Replacements in a minibinder against archaeal ribosomal protein uL14

The target was the large ribosomal subunit protein uL14, from Archaea.

Target sequence: MKPLGSNITRTLDLGAELTCADNSGAKELKIIGVKSRKGRRSRRESAGVGDIVKVKILRGDQEVKHQVFDAVVVRQAKEFQRPNGLSVKFEDNAAVLIEEETMLPKGNVTKGPIAKEVVQRFSPIGKIASKVV

Starting minibinder sequence: ESPLERFLRIRDILRRRIEAGEINPSELRQKMNLALDWLEDQEGVSEEEIREGRRAKEEILRRYAQ

In silico complex, binder last:
Amino acid sequence: MKPLGSNITRTLDLGAELTCADNSGAKELKIIGVKSRKGRRSRRESAGVGDIVKVKILRGDQEVKHQVFDAVVVRQAKEFQRPNGLSVKFEDNAAVLIEEETMLPKGNVTKGPIAKEVVQRFSPIGKIASKVV
Amino acid sequence: ESPLERFLRIRDILRRRIEAGEINPSELRQKMNLALDWLEDQEGVSEEEIREGRRAKEEILRRYAQ
């Protein structure tokens, strides 16, 4: 896992709702867990861009609705800092679904911009991204 | 686990899924392409290792997606 150069402000707590930014069939997601990617144990309960979360599908196609998946946060509304002091924020909070065993995205097309920090950490998501910011 | 070993483990997972009917040939092709692209992007992976991954991708696609 590569360290991110950006200082991600993590404000997406358990219960936070996210837009699904892929074509997997899910439309709205709820965070039910945060998975550690930095060696910290599961004591952390907030997430930001580039973090893996466990989500429940609140709205979506019948075959995925109410199921639980892993997802990567690809946009956050809360401002964060990139190197050289540049600040970035997105218009919403969003994630793409991934498959637990392979860590590959479930969908094959993204909707809206994907933070470049996500592509740096998860190159397969970059391959399906329509726009990287 | 080396990048090639991880790629081959993903290939084995996807083989199990296509054999179980959990994914279709189109999904298998897409995911194998993503996995190979990931392998090619990894630092320290030799051209021989990339060729080995490509051969493994072509073999599984020939068997289940042709």

All structures and binding effects described here were predicted by computation, and none was measured.

1. We began with D37E, in the binder's second helix, where Asp37 lay against the target's Lys127. Introduce this replacement, and what the prediction gave was essentially no shift in binding. Glu37 rested on the same lysine, so a longer acidic side chain apparently offered nothing new. The starting design remained the parent sequence.

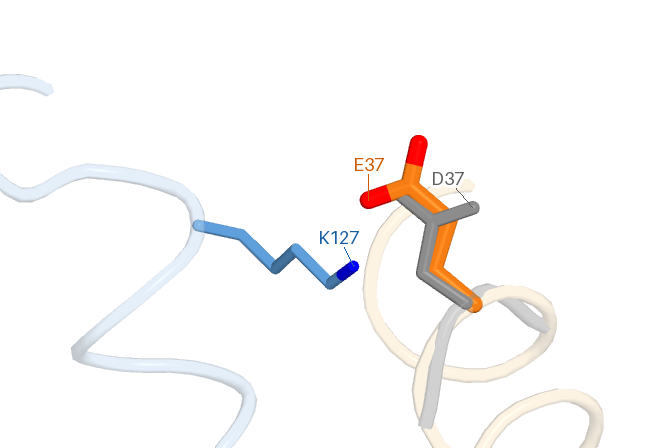
D37E is shown beside target Lys127, with the old side chain in gray, the new one in orange and the target's residues in blue. The close-ups each come from a single predicted structure, whose polar contacts are dashed; only those that persist from model to model count as bonds in the text.

2. Next came I13M, in the first helix, where Ile13 touched Glu101 and Thr102 on a target loop. The computed verdict was that it seemed to hurt binding badly. No reliable bound arrangement emerged, so there were no new contacts to inspect. Perhaps flexible methionine could not reproduce the fit of a compact, branched isoleucine. We kept the parent sequence.

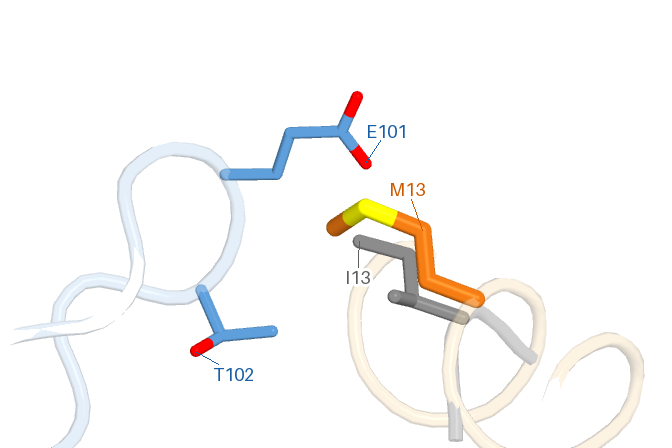
I13M is shown with target Glu101 and Thr102.

3. Q30K replaced a glutamine in the second helix that leaned on the target's Asn108. When this variant was modeled, the complex was destabilized. Lys30 only grazed Asn108, suggesting that a long, charged side chain settled less well there than a neutral one. The replacement was dropped.

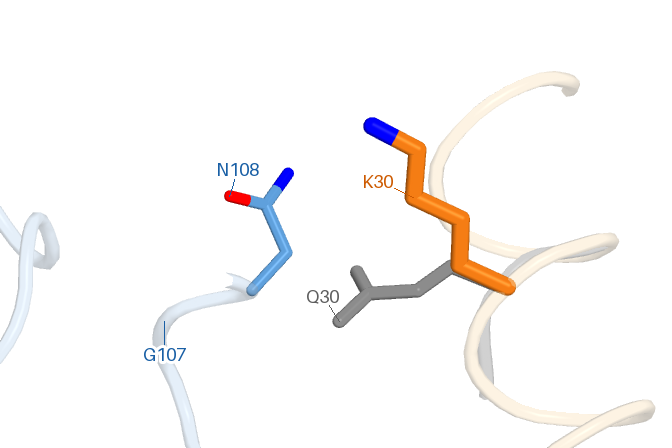
Q30K is shown with target Gly107 and Asn108.

4. In L14Y/Q30H, the first helix lost a leucine that just brushed target Thr102, and the second lost the glutamine beside Asn108. With both replacements in place, the binder was predicted to outbind the parent sequence, and it took over that role. Tyr14 hydrogen-bonded to target Glu99 and Thr102 and lay against Thr102 and Leu104, while His30 maintained the Asn108 contact. The binder's Arg6 and Lys31 also gained hydrogen bonds to the backbone of Thr102 and Lys106, respectively. Tyrosine's ring and hydroxyl plausibly suited this partly greasy, partly polar patch, though neither replacement was tried alone.

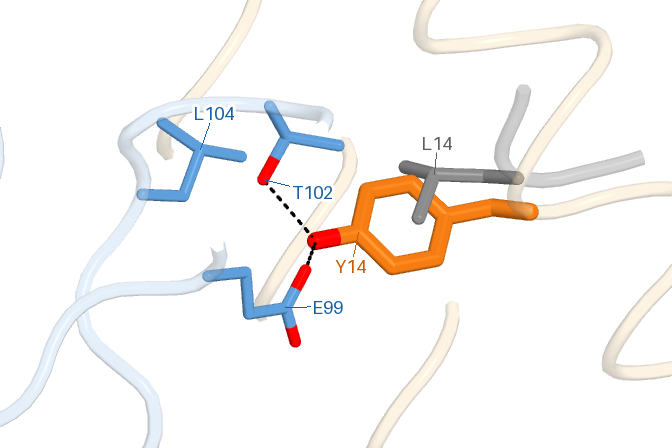
L14Y is shown with target Glu99, Thr102 and Leu104.

5. L34Q/D37N altered the middle of the second helix, where Leu34 nestled against target Pro105, Lys127 and Ile128, and Asp37 met Lys127. The predicted binding was greatly weakened relative to the parent sequence, which stayed. The model could not place this binder with confidence. Putting a polar amide on a hydrophobic patch was a likely cause, although losing the charge at position 37 may have contributed.

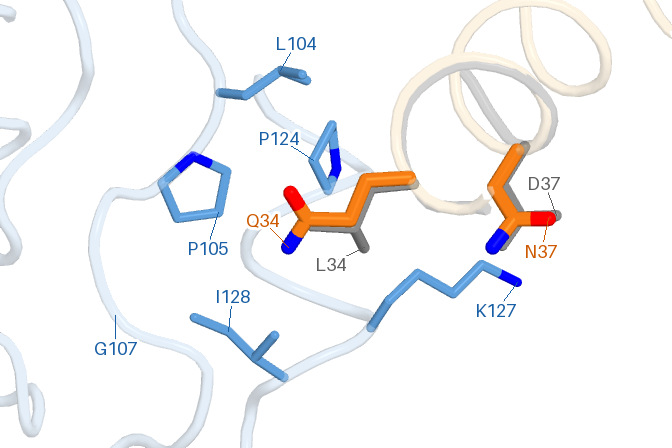
L34Q/D37N is shown with target residues including Pro105, Lys127 and Ile128.

6. L8F/R17A changed the first helix at Leu8, which had no lasting target contact, and Arg17, which formed salt bridges with target Glu99 and Glu101. Make these replacements, and what came back was a predicted decline in binding. Neither Phe8 nor Ala17 engaged the target steadily. The lost charge pairing offered the simplest explanation, though an indirect effect of Phe8 could not be excluded. Neither was retained.

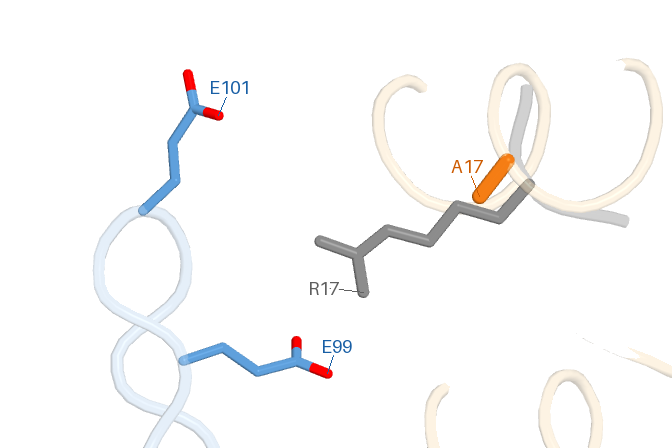
R17A is shown with target Glu99 and Glu101.

7. R6K/Y14H also lay in the first helix. Arg6 had hydrogen-bonded to the backbone of target Thr102, and Tyr14 had engaged Glu99, Thr102 and Leu104. In the calculation, the pair seemed to hurt binding severely and was discarded. Lys6 merely skimmed Thr102 and Met103, His14 scarcely reached tyrosine's partners, and the binder's Lys31 lost its bond to the Lys106 backbone. Both new residues probably lacked the reach or bonding geometry of their predecessors, but their effects could not be separated.

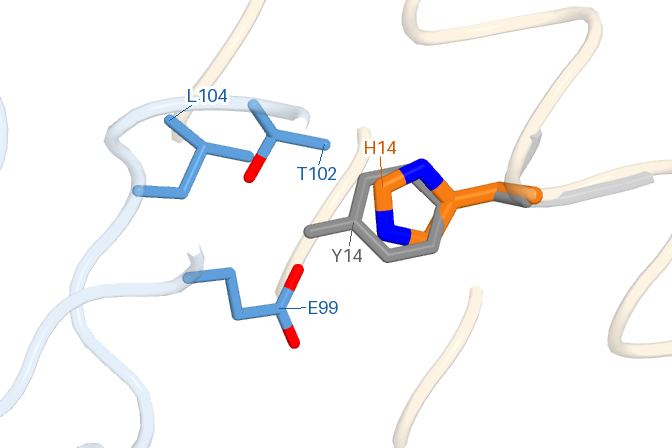
Y14H is shown with target Glu99, Thr102 and Leu104.

8. E19I/D41S replaced Glu19, in the first helix and without a steady target partner, and Asp41, in the second helix and hydrogen-bonded to target Ser123. When the pair was modeled, the complex was stabilized, and this variant became the parent sequence. Ile19 likewise made no lasting contact, and Ser41 preserved the bond to Ser123. The contacts therefore did not explain the gain, and neither replacement could claim it alone.

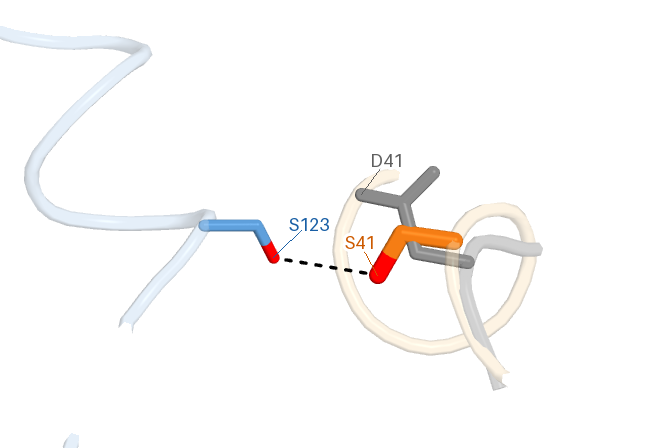
D41S is shown with target Ser123.

9. H30Q/K31R changed neighbors in the second helix. His30 touched target Asn108, while Lys31 formed a salt bridge with Glu99 and a hydrogen bond to the Pro105 backbone. With these replacements, the modeled binder appeared to fall far short of the parent sequence, so we kept neither. Yet Gln30 still met Asn108, and Arg31 preserved lysine's interactions while also touching Lys106 and bonding to its backbone. The contacts left this loss unexplained.

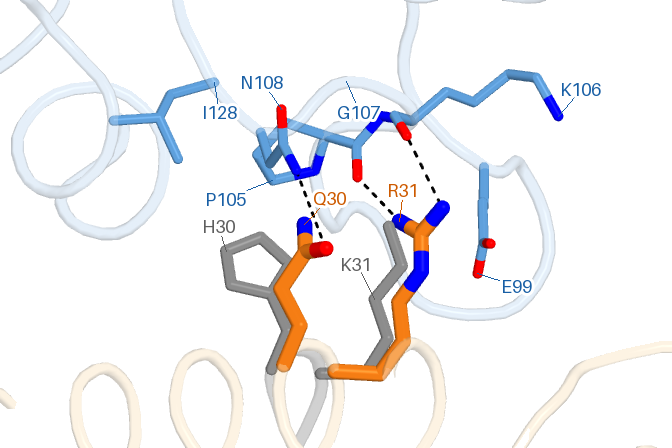
H30Q/K31R is shown with target residues including Glu99, Pro105, Lys106 and Asn108.

10. R6H/I10V changed the first helix where it met target Thr102, with Arg6 bonding to its backbone and Ile10 resting against it. The computed call was much weaker binding, and the parent sequence stood. Val10 still touched Thr102, but His6 made only glancing contact with Glu101 and Thr102. Elsewhere, the binder's Tyr14 lost its hydrogen bond to Thr102, and Lys31 lost its salt bridge with Glu99. Shortening these side chains may have unsettled the binder's seating along the whole loop.

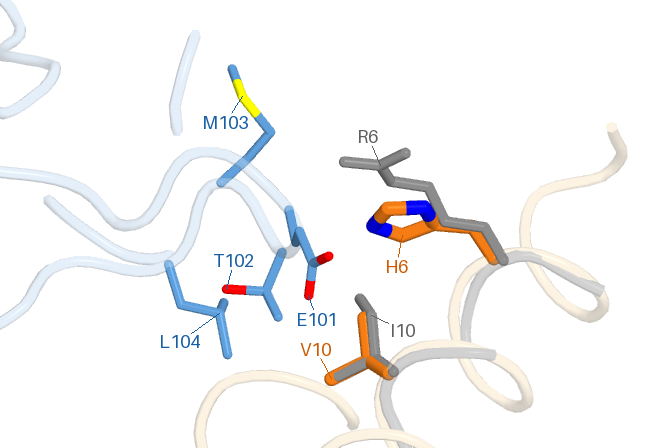
R6H/I10V is shown with target Glu101, Thr102, Met103 and Leu104.

11. E43S replaced a glutamate in a binder loop that touched the target's Lys2 and formed a salt bridge with it. Introduce serine, and the result was no appreciable shift in predicted binding. Ser43 had no steady target contact, so the salt bridge seemed dispensable, perhaps because water competes well for such peripheral charges. The parent sequence was unchanged.

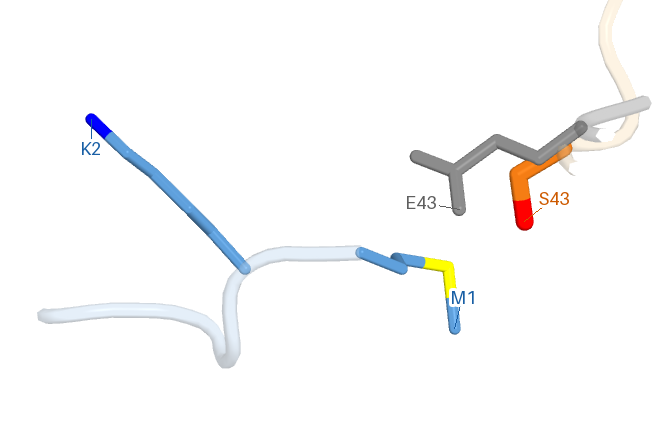
E43S is shown with target Met1 and Lys2.

12. I10F/I13A enlarged one first-helix isoleucine and trimmed another. Ile10 had contacted target Thr102, and Ile13 both Glu101 and Thr102. The model's verdict was that the pair seemed very damaging to binding, and it was set aside. No trustworthy complex was obtained. Phenylalanine may have crowded the loop, alanine may have left a gap, or both.

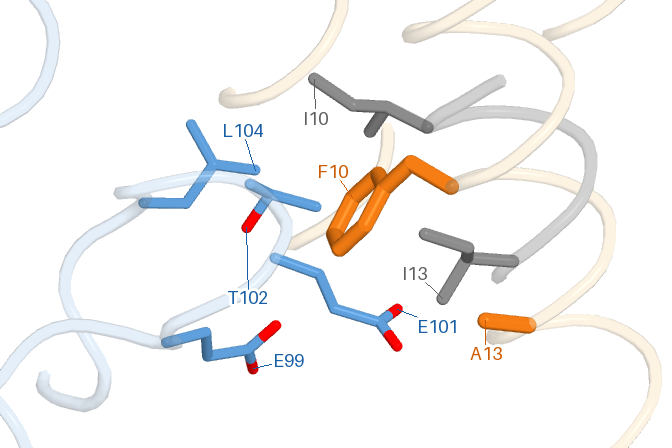
I10F/I13A is shown with target Glu99, Glu101, Thr102 and Leu104.

13. I10V/L34Q combined replacements in the first and second helices, where Ile10 met target Thr102 and Leu34 met Pro105 and Lys127. When it was modeled, the complex was strongly destabilized, and the parent sequence was retained. The binder's position was again uncertain. Both variants containing Gln34 had behaved this way, consistent with a need for hydrophobic bulk there, although Val10 had also appeared in another much weaker prediction.

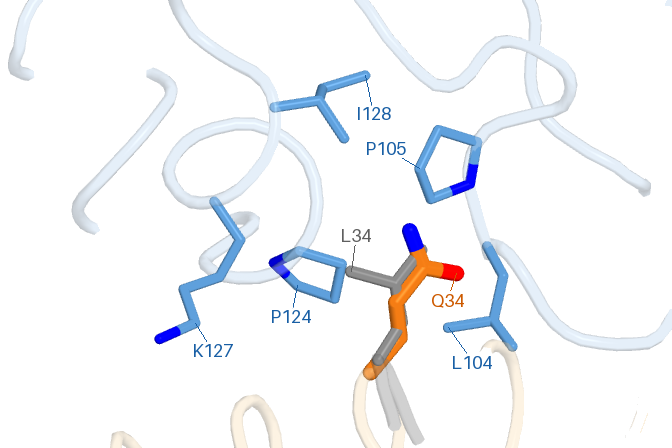
L34Q is shown with target Leu104, Pro105, Pro124, Lys127 and Ile128.

14. D37V returned to the second-helix aspartate, which in this parent sequence both touched target Lys127 and formed a salt bridge with it. With valine in place, the binder appeared in the model to outbind the parent sequence, and so succeeded it. Val37 sat against Ser123 and Lys127, and the binder's Leu34 gained contact with target Leu104. Lysine has a hydrocarbon stem beneath its charged tip, and covering that stem was plausibly worth more than pairing with the charge. That reading also fitted the neutral result with glutamate.

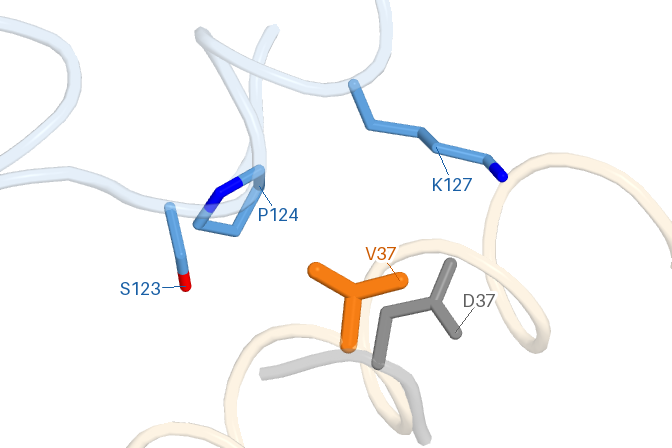
D37V is shown with target Ser123, Pro124 and Lys127.

15. I10L/V37S replaced Ile10, beside target Thr102, and Val37, beside Ser123 and Lys127. Predicted binding was sharply weakened relative to the parent sequence, which we kept. Leu10 still met Thr102, but Ser37 touched only Lys127, and the binder's Leu34 lost contact with Leu104 and Pro124. A small polar residue may have loosened the hydrophobic cluster, though the altered branching at position 10 could also have mattered.

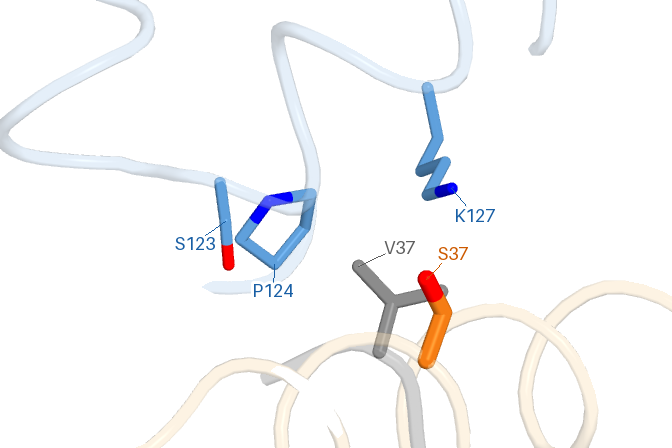
V37S is shown with target Ser123, Pro124 and Lys127.

16. G53A/R54E changed the binder's third helix, where neither original residue had a persistent target contact. Introduce both, and what the calculation returned was about the same binding. Ala53 and Glu54 also stayed clear of the target, which probably explained why even a charge reversal was tolerated. They were not carried forward.

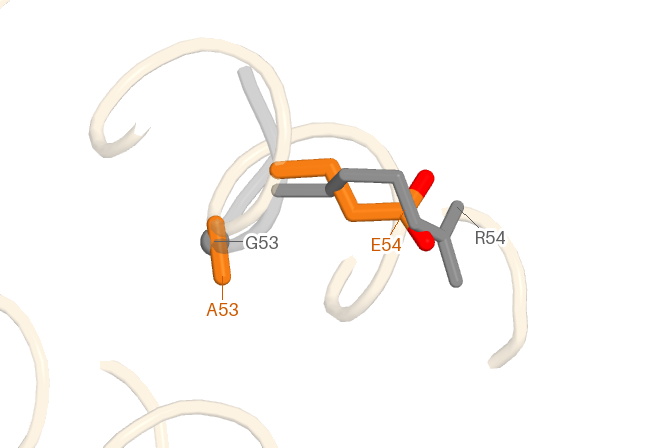
G53A/R54E is shown with no target residue close enough to be drawn.

The best design overall was variant 14, carrying L14Y/E19I/Q30H/D37V/D41S. It had a confidently modeled interface and was predicted to bind far better than the starting design.

Final minibinder sequence: ESPLERFLRIRDIYRRRIIAGEINPSELRHKMNLALVWLESQEGVSEEEIREGRRAKEEILRRYAQ

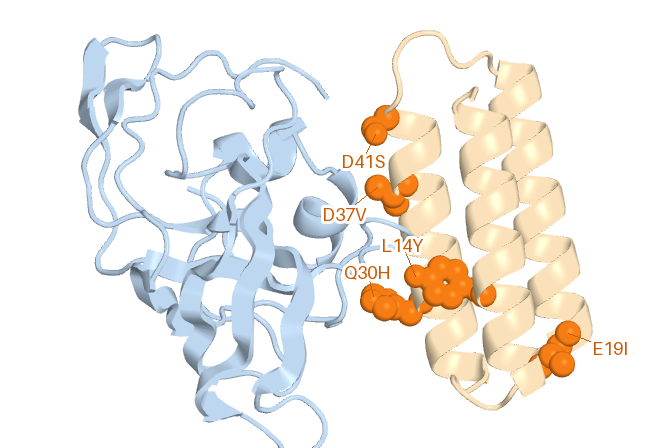
The whole final complex is shown with the target in pale blue, the binder in pale orange and the side chains that differ from the start as orange spheres.

So what did this target want? Along its loop from Glu99 to Asn108, the predictions favored isoleucines at binder positions 10 and 13 against Thr102, and Tyr14 providing both a ring and a hydrogen-bonding hydroxyl. They favored positive charge opposite the glutamates, with Arg17 meeting Glu99 and Glu101, and Lys31 meeting Glu99 and the loop backbone. Arg6 also seemed worth keeping, and neutral His30 suited Asn108.

Around the target's Pro105, Pro124, Lys127 and Ile128, the predictions favored a hydrophobic face made of binder Leu34, Val37 and the untested Trp38, with Ser41 hydrogen-bonding to Ser123 at its edge. The salt bridges to Lys127 and Lys2 appeared expendable, and the third-helix positions tried made little difference.

The predictions argued against methionine at position 13 and lysine at 30. Less firmly, since these replacements came in pairs, they discouraged glutamine at 34, serine at 37, removing Arg17, and even conservative swaps at 6, 10, 14 and 31. Above all, they favored side chains of the right shape and reach, since similar chemistry alone was often not enough.